Student: The target is an anti-sigma factor antagonist from Actinokineospora, with this sequence: MNDFNHTVSTDPGRVVVTVEGELDMHTSVEFKQVLMDLVADDTDLLVDLSGLTFVDSSGLSAFIAVHKSTLNHERASLLLARVPPFLNRILAVTGLAAVLPIAGAQANS

The starting design, a minibinder of 71 residues, reads: SFALSGYSEEEIRFYVRLAADVSEDYAELFDPNIGRDSESLIRFFARRMSKAMGAPEEELIRLLREAFAEQ

How does it sit on the target?

Tutor: All the structures and outcomes we discuss are computed predictions, not laboratory measurements. The binder's first helix makes most of the contact. Its Tyr15, Leu18, Val22, Tyr26 and Phe30 cover a nonpolar target surface that includes Leu60, Ile64, Ile90, Val93, Leu96 and Val99. Binder Asp21 hydrogen-bonds to target Ser57, and binder Asp25 forms a salt bridge with target Lys68. From the second helix, Met49 and Met53 reach target Val93. This design is our first reference, the best so far, on which each mutant is built and against which it is judged.

Student: What does L18N+L29R do?

Tutor: It is a large predicted loss. In the reference, binder Leu18 nestles among target Asp56, Ser57, Leu60 and Ile90, and binder Leu29 lies against target Lys68. The mutant cannot be placed reliably on the target. Asparagine may be too polar for the first site, and arginine may repel the lysine, but their effects can't be separated.

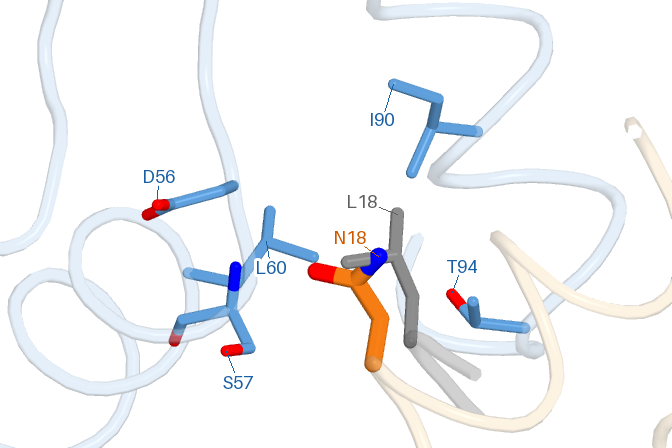
L18N beside target Asp56, Ser57, Leu60 and Ile90, with the old side chain gray, the new one orange and target residues blue. Only one of the repeated predictions is pictured each time, with dashes for its possible hydrogen bonds; the text goes by what most predictions agree on, which may be fewer bonds.

Student: And M53W, on the second helix?

Tutor: That is predicted to be tolerated, with no advantage, so the reference stays. Tryptophan rests on target Val93 as methionine does. Contacts appear elsewhere, including a salt bridge from binder Glu11 to target Arg89, but the larger side chain itself finds no new partner.

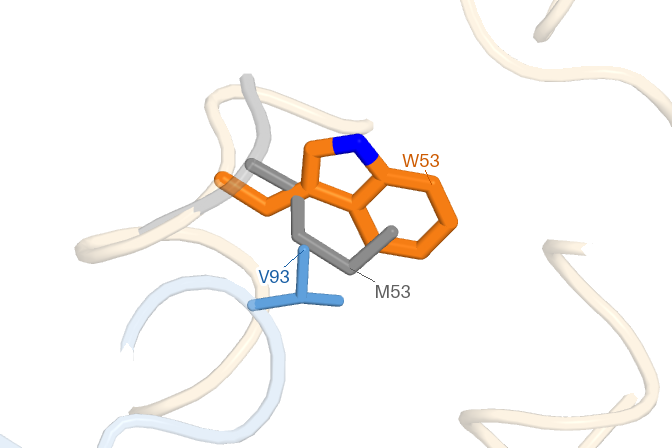
M53W at target Val93, with the old binder laid onto the new pose.

Student: What about F14I?

Tutor: The prediction is essentially unchanged. Binder Phe14, on the first helix, only grazes target Val55 and Ile90, and isoleucine makes no lasting contact, so there seems to be little to lose here.

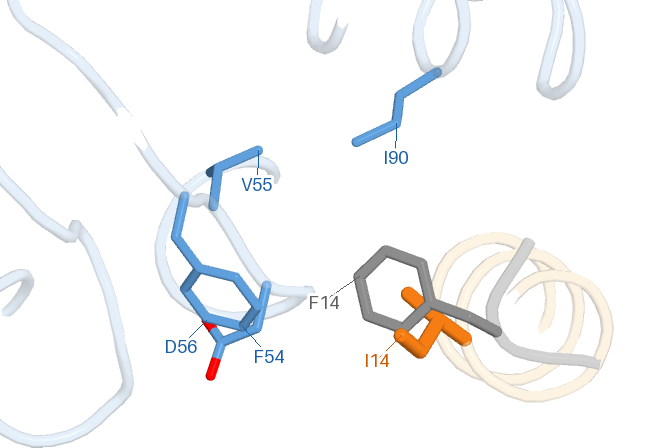
F14I near target Phe54, Val55, Asp56 and Ile90.

Student: How does L29Y+M53F fare?

Tutor: It is predicted to be neutral. Binder Tyr29 keeps leucine's contact with target Lys68 and extends to Leu71 and Val99, while binder Phe53 takes over on target Val93. Touching more of the target does not necessarily improve a design.

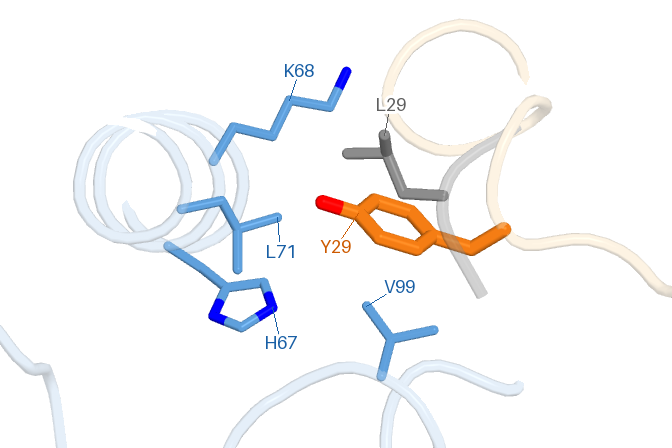
L29Y with target His67, Lys68, Leu71 and Val99, the old binder overlaid on the new pose.

Student: What happens with Y26L?

Tutor: It brings a predicted gain and becomes the reference. On the first helix, leucine meets the same target residues as tyrosine, Leu96 and Val99. Since the partners are unchanged, I infer that a smaller side chain with no hydroxyl fits this nonpolar spot more comfortably.

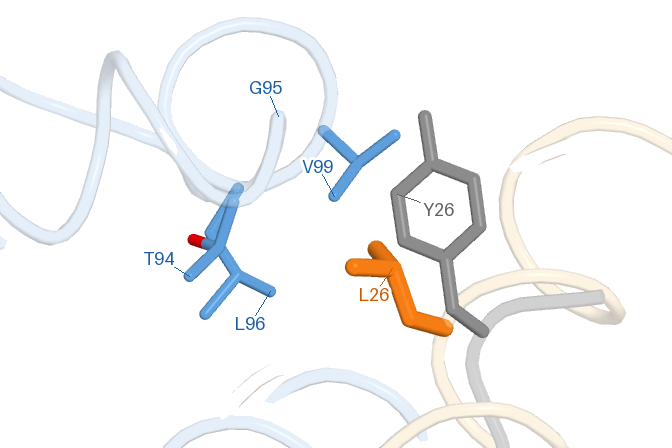
Y26L beside target Thr94, Gly95, Leu96 and Val99.

Student: And R36K?

Tutor: This change is predicted to be advantageous and is carried forward. Position 36 lies in a binder loop, where neither arginine nor lysine holds on to the target. Elsewhere, binder Asp25 loses touch with target Ile64, and binder Met49 with target Val93. The contacts don't explain the gain.

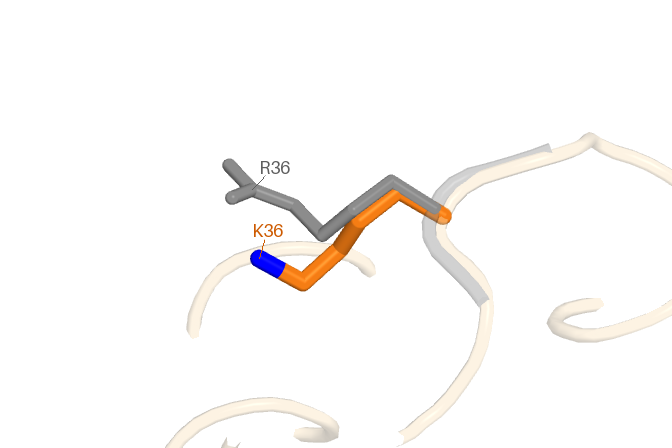
R36K, with no target residue close enough to be drawn.

Student: What does V22I do?

Tutor: It is predicted to be tolerated, but no better, and isn't kept. In this reference binder Val22 touches target Ile64, whereas isoleucine also reaches Ser57, Leu60, Thr94 and Leu96. There appears to be room for the extra carbon, without a clear reward.

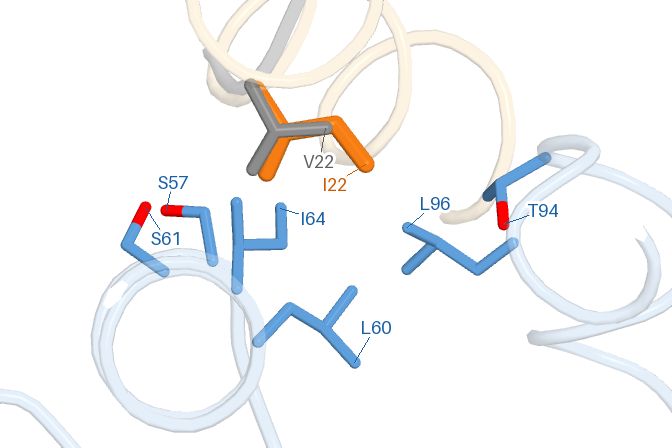
V22I among target Ser57, Leu60, Ile64, Thr94 and Leu96.

Student: How about D25E+F30L?

Tutor: That mutant is expected to be a stronger binder, and it is the new reference. Binder Asp25's salt bridge to target Lys68 gives way to a longer Glu25, which hydrogen-bonds to target Ser61 and leans on Ile64. Binder Leu30 retains phenylalanine's contacts with target Gly95 and Val99, but not Ala98. Glutamate's reach or leucine's smaller bulk may seat the helix better, though neither change can be credited alone.

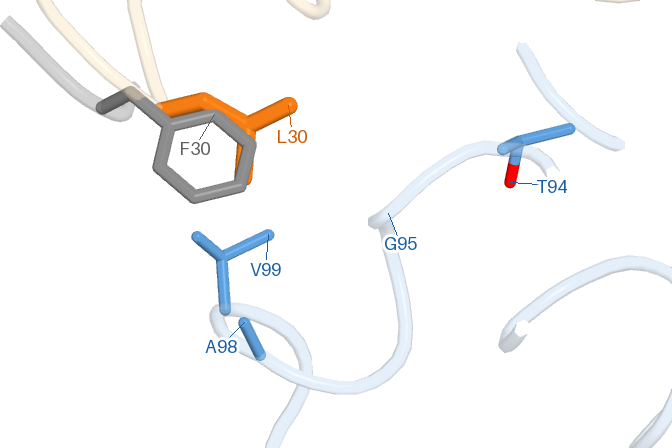
F30L beside target Thr94, Gly95, Ala98 and Val99.

Student: What comes of V22I+A46G?

Tutor: A predicted gain, so both changes join the reference. Binder Val22 here touches target Ser57, Ser61 and Ile64; isoleucine trades Ser61 for the nonpolar Leu60 and Leu96. Position 46, on the binder's second helix, has no stable target contact as alanine or glycine. Since V22I alone is neutral in the earlier reference, the gain may depend on Gly46 or on the changes adopted in between.

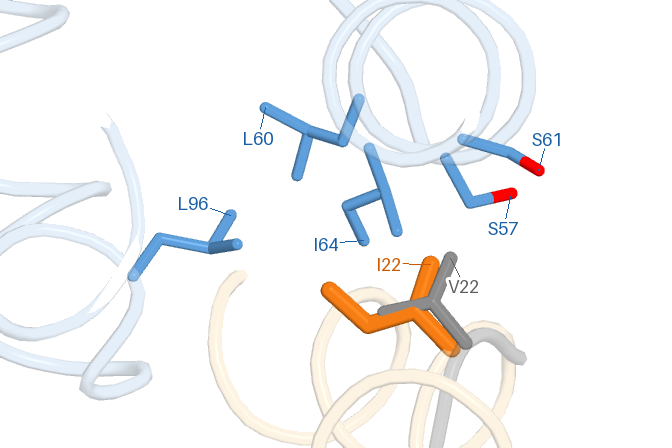
V22I with target Ser57, Leu60, Ser61, Ile64 and Leu96.

Student: And I22Y at that same position?

Tutor: It is predicted to be severely damaging. Binder Ile22 fits between target Ser57, Leu60, Ile64 and Leu96, and with tyrosine no trustworthy arrangement of the complex emerges. The rigid ring is probably too large for the space.

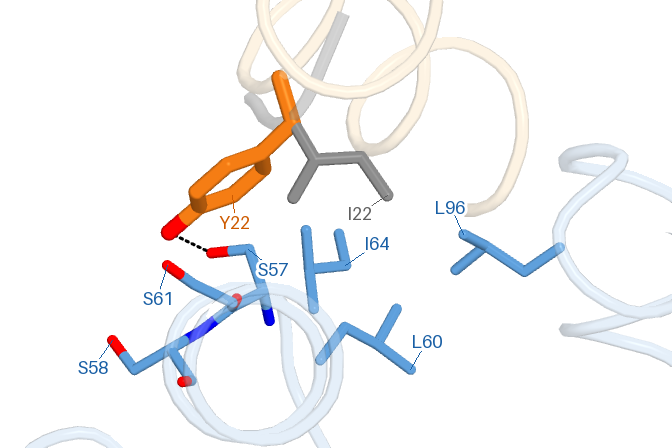
I22Y amid target Ser57, Leu60, Ser61, Ile64 and Leu96.

Student: What about L26Y, which restores the starting residue?

Tutor: The predicted loss is large. Binder Leu26 lies against target Thr94 and Leu96. Tyrosine contacts target Gly95, Leu96 and Val99 and hydrogen-bonds to the backbone from Thr94 to Leu96. Those bonds may not repay the cost of taking a hydroxyl out of water and accommodating the ring. Farther along the helix, binder Phe14 also loses target Phe54.

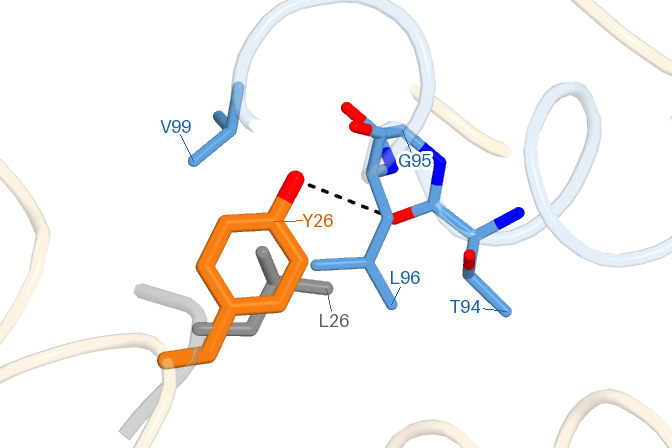
L26Y next to target Thr94, Gly95, Leu96 and Val99.

Student: How does I22M+M53Q compare?

Tutor: It is expected to be a weaker binder. Binder Met22 only brushes target Ser57, giving up isoleucine's nonpolar contacts, and binder Gln53 leaves target Val93 to hydrogen-bond with Arg89. The whole binder shifts, and its Leu18 parts from target Asp56 and Leu60. Lost nonpolar packing at either changed position could be responsible.

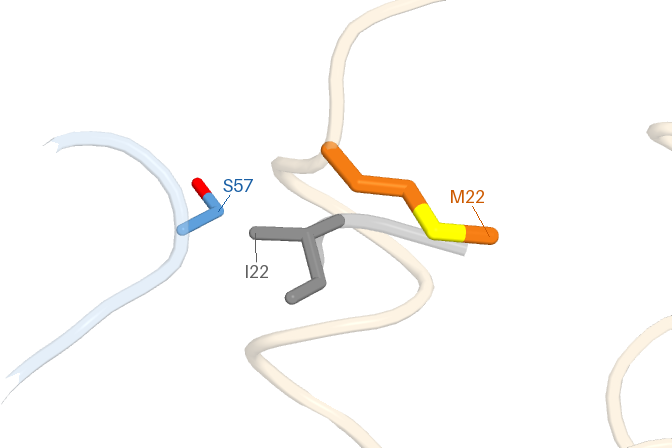
I22M near target Ser57, with the old binder superimposed on the new pose.

Student: And D21S+E25Y?

Tutor: That pair gives a large predicted loss. In the reference, binder Asp21 and Glu25 hydrogen-bond to target Ser57 and Ser61, respectively. The shorter Ser21 scarcely reaches target Ser57, and Tyr25 settles on nothing, losing target Ile64 too. This suggests that the polar contacts help hold the helix, without telling us which matters more.

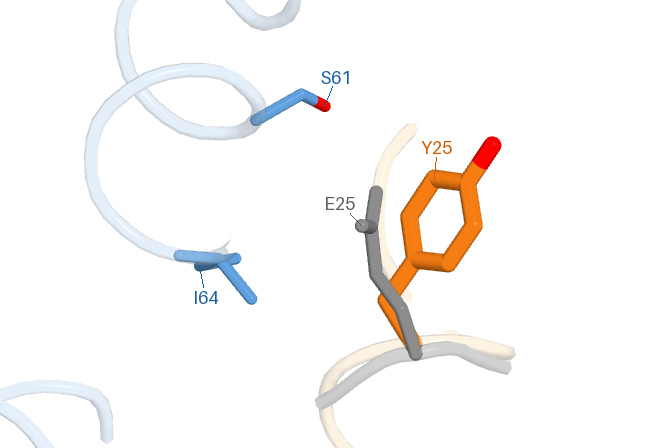
E25Y with target Ser61 and Ile64.

Student: What does D21F+E28K do?

Tutor: It is predicted to be very damaging. Binder Phe21 still touches target Ser57 but cannot make aspartate's hydrogen bond, and the bond from binder Glu25 to target Ser61 also disappears. Binder position 28 has no regular partner before or after. The missing bonds are a plausible cause, although added positive charge near target Lys68 could contribute.

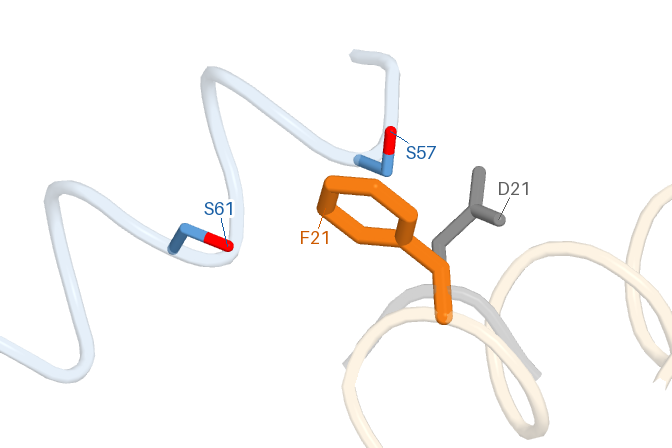
D21F beside target Ser57 and Ser61.

Student: What about L26M+M49I?

Tutor: This mutant is expected to be a much weaker binder. Binder Met26 keeps target Leu96 but exchanges Thr94 for Gly95, while binder Ile49 sits against target Val93, which Met49 only skims. Binder Phe14 loses target Phe54. A flexible methionine at 26 may fit less well than leucine, or the branched isoleucine may disturb the second helix.

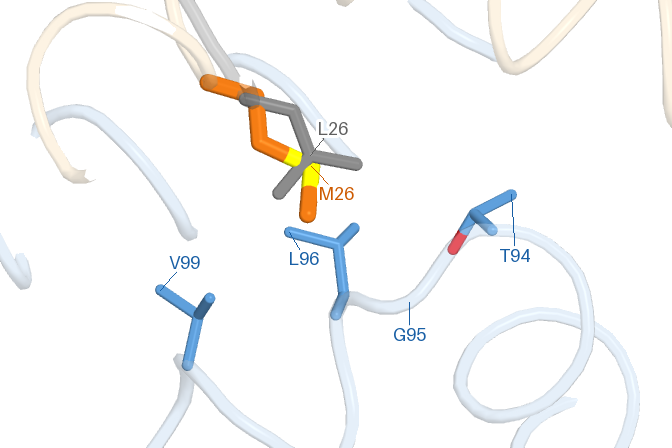
L26M with target Thr94, Gly95, Leu96 and Val99.

Student: And L26F?

Tutor: That is a predicted loss. Like tyrosine, phenylalanine contacts target Gly95, Leu96 and Val99 and gives up leucine's packing against Thr94. It has no hydroxyl, so the ring itself seems a poorer fit.

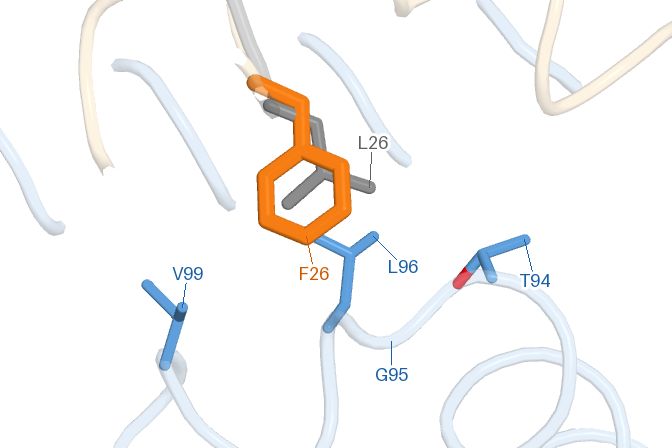
L26F beside target Thr94, Gly95, Leu96 and Val99.

Student: How does E28D turn out?

Tutor: It is predicted to be tolerated, leaving the reference as it is. Binder Glu28 makes no persistent contact, and aspartate just brushes target Lys68. Shortening this peripheral side chain while keeping its charge seems to matter little.

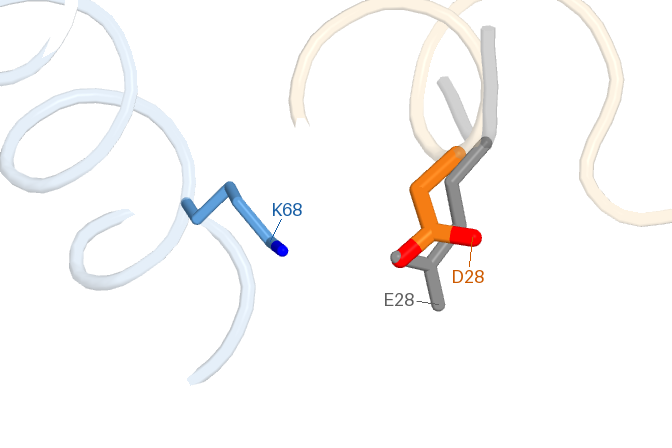
E28D near target Lys68.

Student: What happens with L26M+A52K?

Tutor: The pair is predicted to be damaging. Binder Met26 keeps leucine's contacts with target Thr94 and Leu96 and adds Gly95. On the second helix, Lys52 lightly touches target Ala92 and Val93, as alanine does, plus Ser109. The contacts offer no clear cause. Both mutants carrying Met26 fall behind, which casts suspicion on it, but each includes another change.

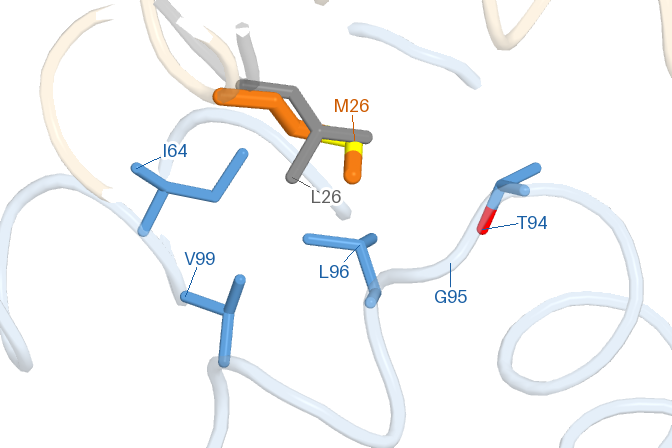
L26M among target Ile64, Thr94, Gly95, Leu96 and Val99.

Student: And I22E+E25R?

Tutor: It is predicted to be tolerated, about level with the reference, and isn't adopted. Binder Glu22 keeps target Ser57 and Leu60, loses Ile64 and Leu96, and hydrogen-bonds to Ser61. Binder Arg25 gives up Glu25's bond to that serine but stays on target Ile64. The bond effectively passes from position 25 to 22, which may compensate for losing isoleucine.

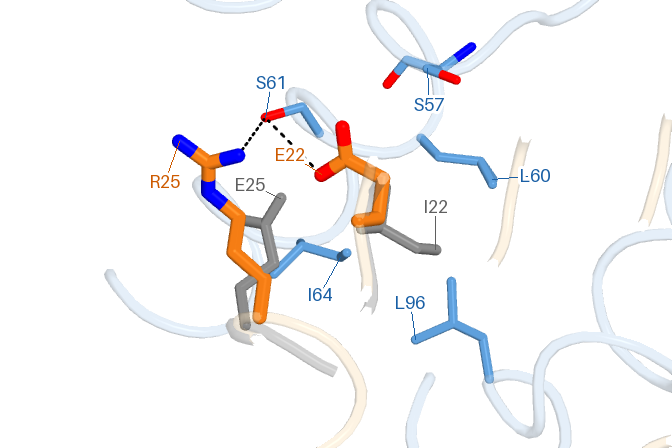
I22E+E25R with target Ser57, Leu60, Ser61, Ile64 and Leu96.

Student: Which design is best overall?

Tutor: The one carrying V22I+D25E+Y26L+F30L+R36K+A46G, a large predicted gain over the start, with a confidently modelled interface. Its sequence is: SFALSGYSEEEIRFYVRLAADISEELAELLDPNIGKDSESLIRFFGRRMSKAMGAPEEELIRLLREAFAEQ

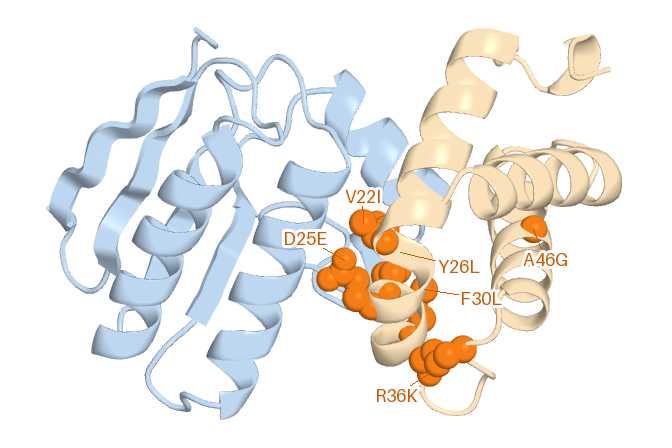
The final complex, with the target pale blue, the binder pale orange and side chains that differ from the start as orange spheres.

Student: So what does this target want from a binder?

Tutor: The predictions favor a helix with a closely fitting nonpolar face. Binder Tyr15 and Leu18 cover target Ile90, Val93 and Leu60; binder Ile22 fits against target Leu60, Ile64 and Leu96; and binder Leu26 meets target Thr94 and Leu96. Binder Leu29 and Leu30 extend that face to target Val99, and a nonpolar residue at binder position 53 covers target Val93, with aromatic rings tolerated at 29 and 53.

They also favor hydrogen-bonding partners for target Ser57 and Ser61, supplied by binder Asp21 and Glu25, although Glu22 can serve Ser61 when paired with Arg25. They disfavor aromatic rings at binder position 26 and tyrosine at 22. Less certainly, because the evidence comes from paired changes, they argue against methionine at 22 or 26, polar replacements for Leu18 and Leu29, and leaving the target's serines without their partners.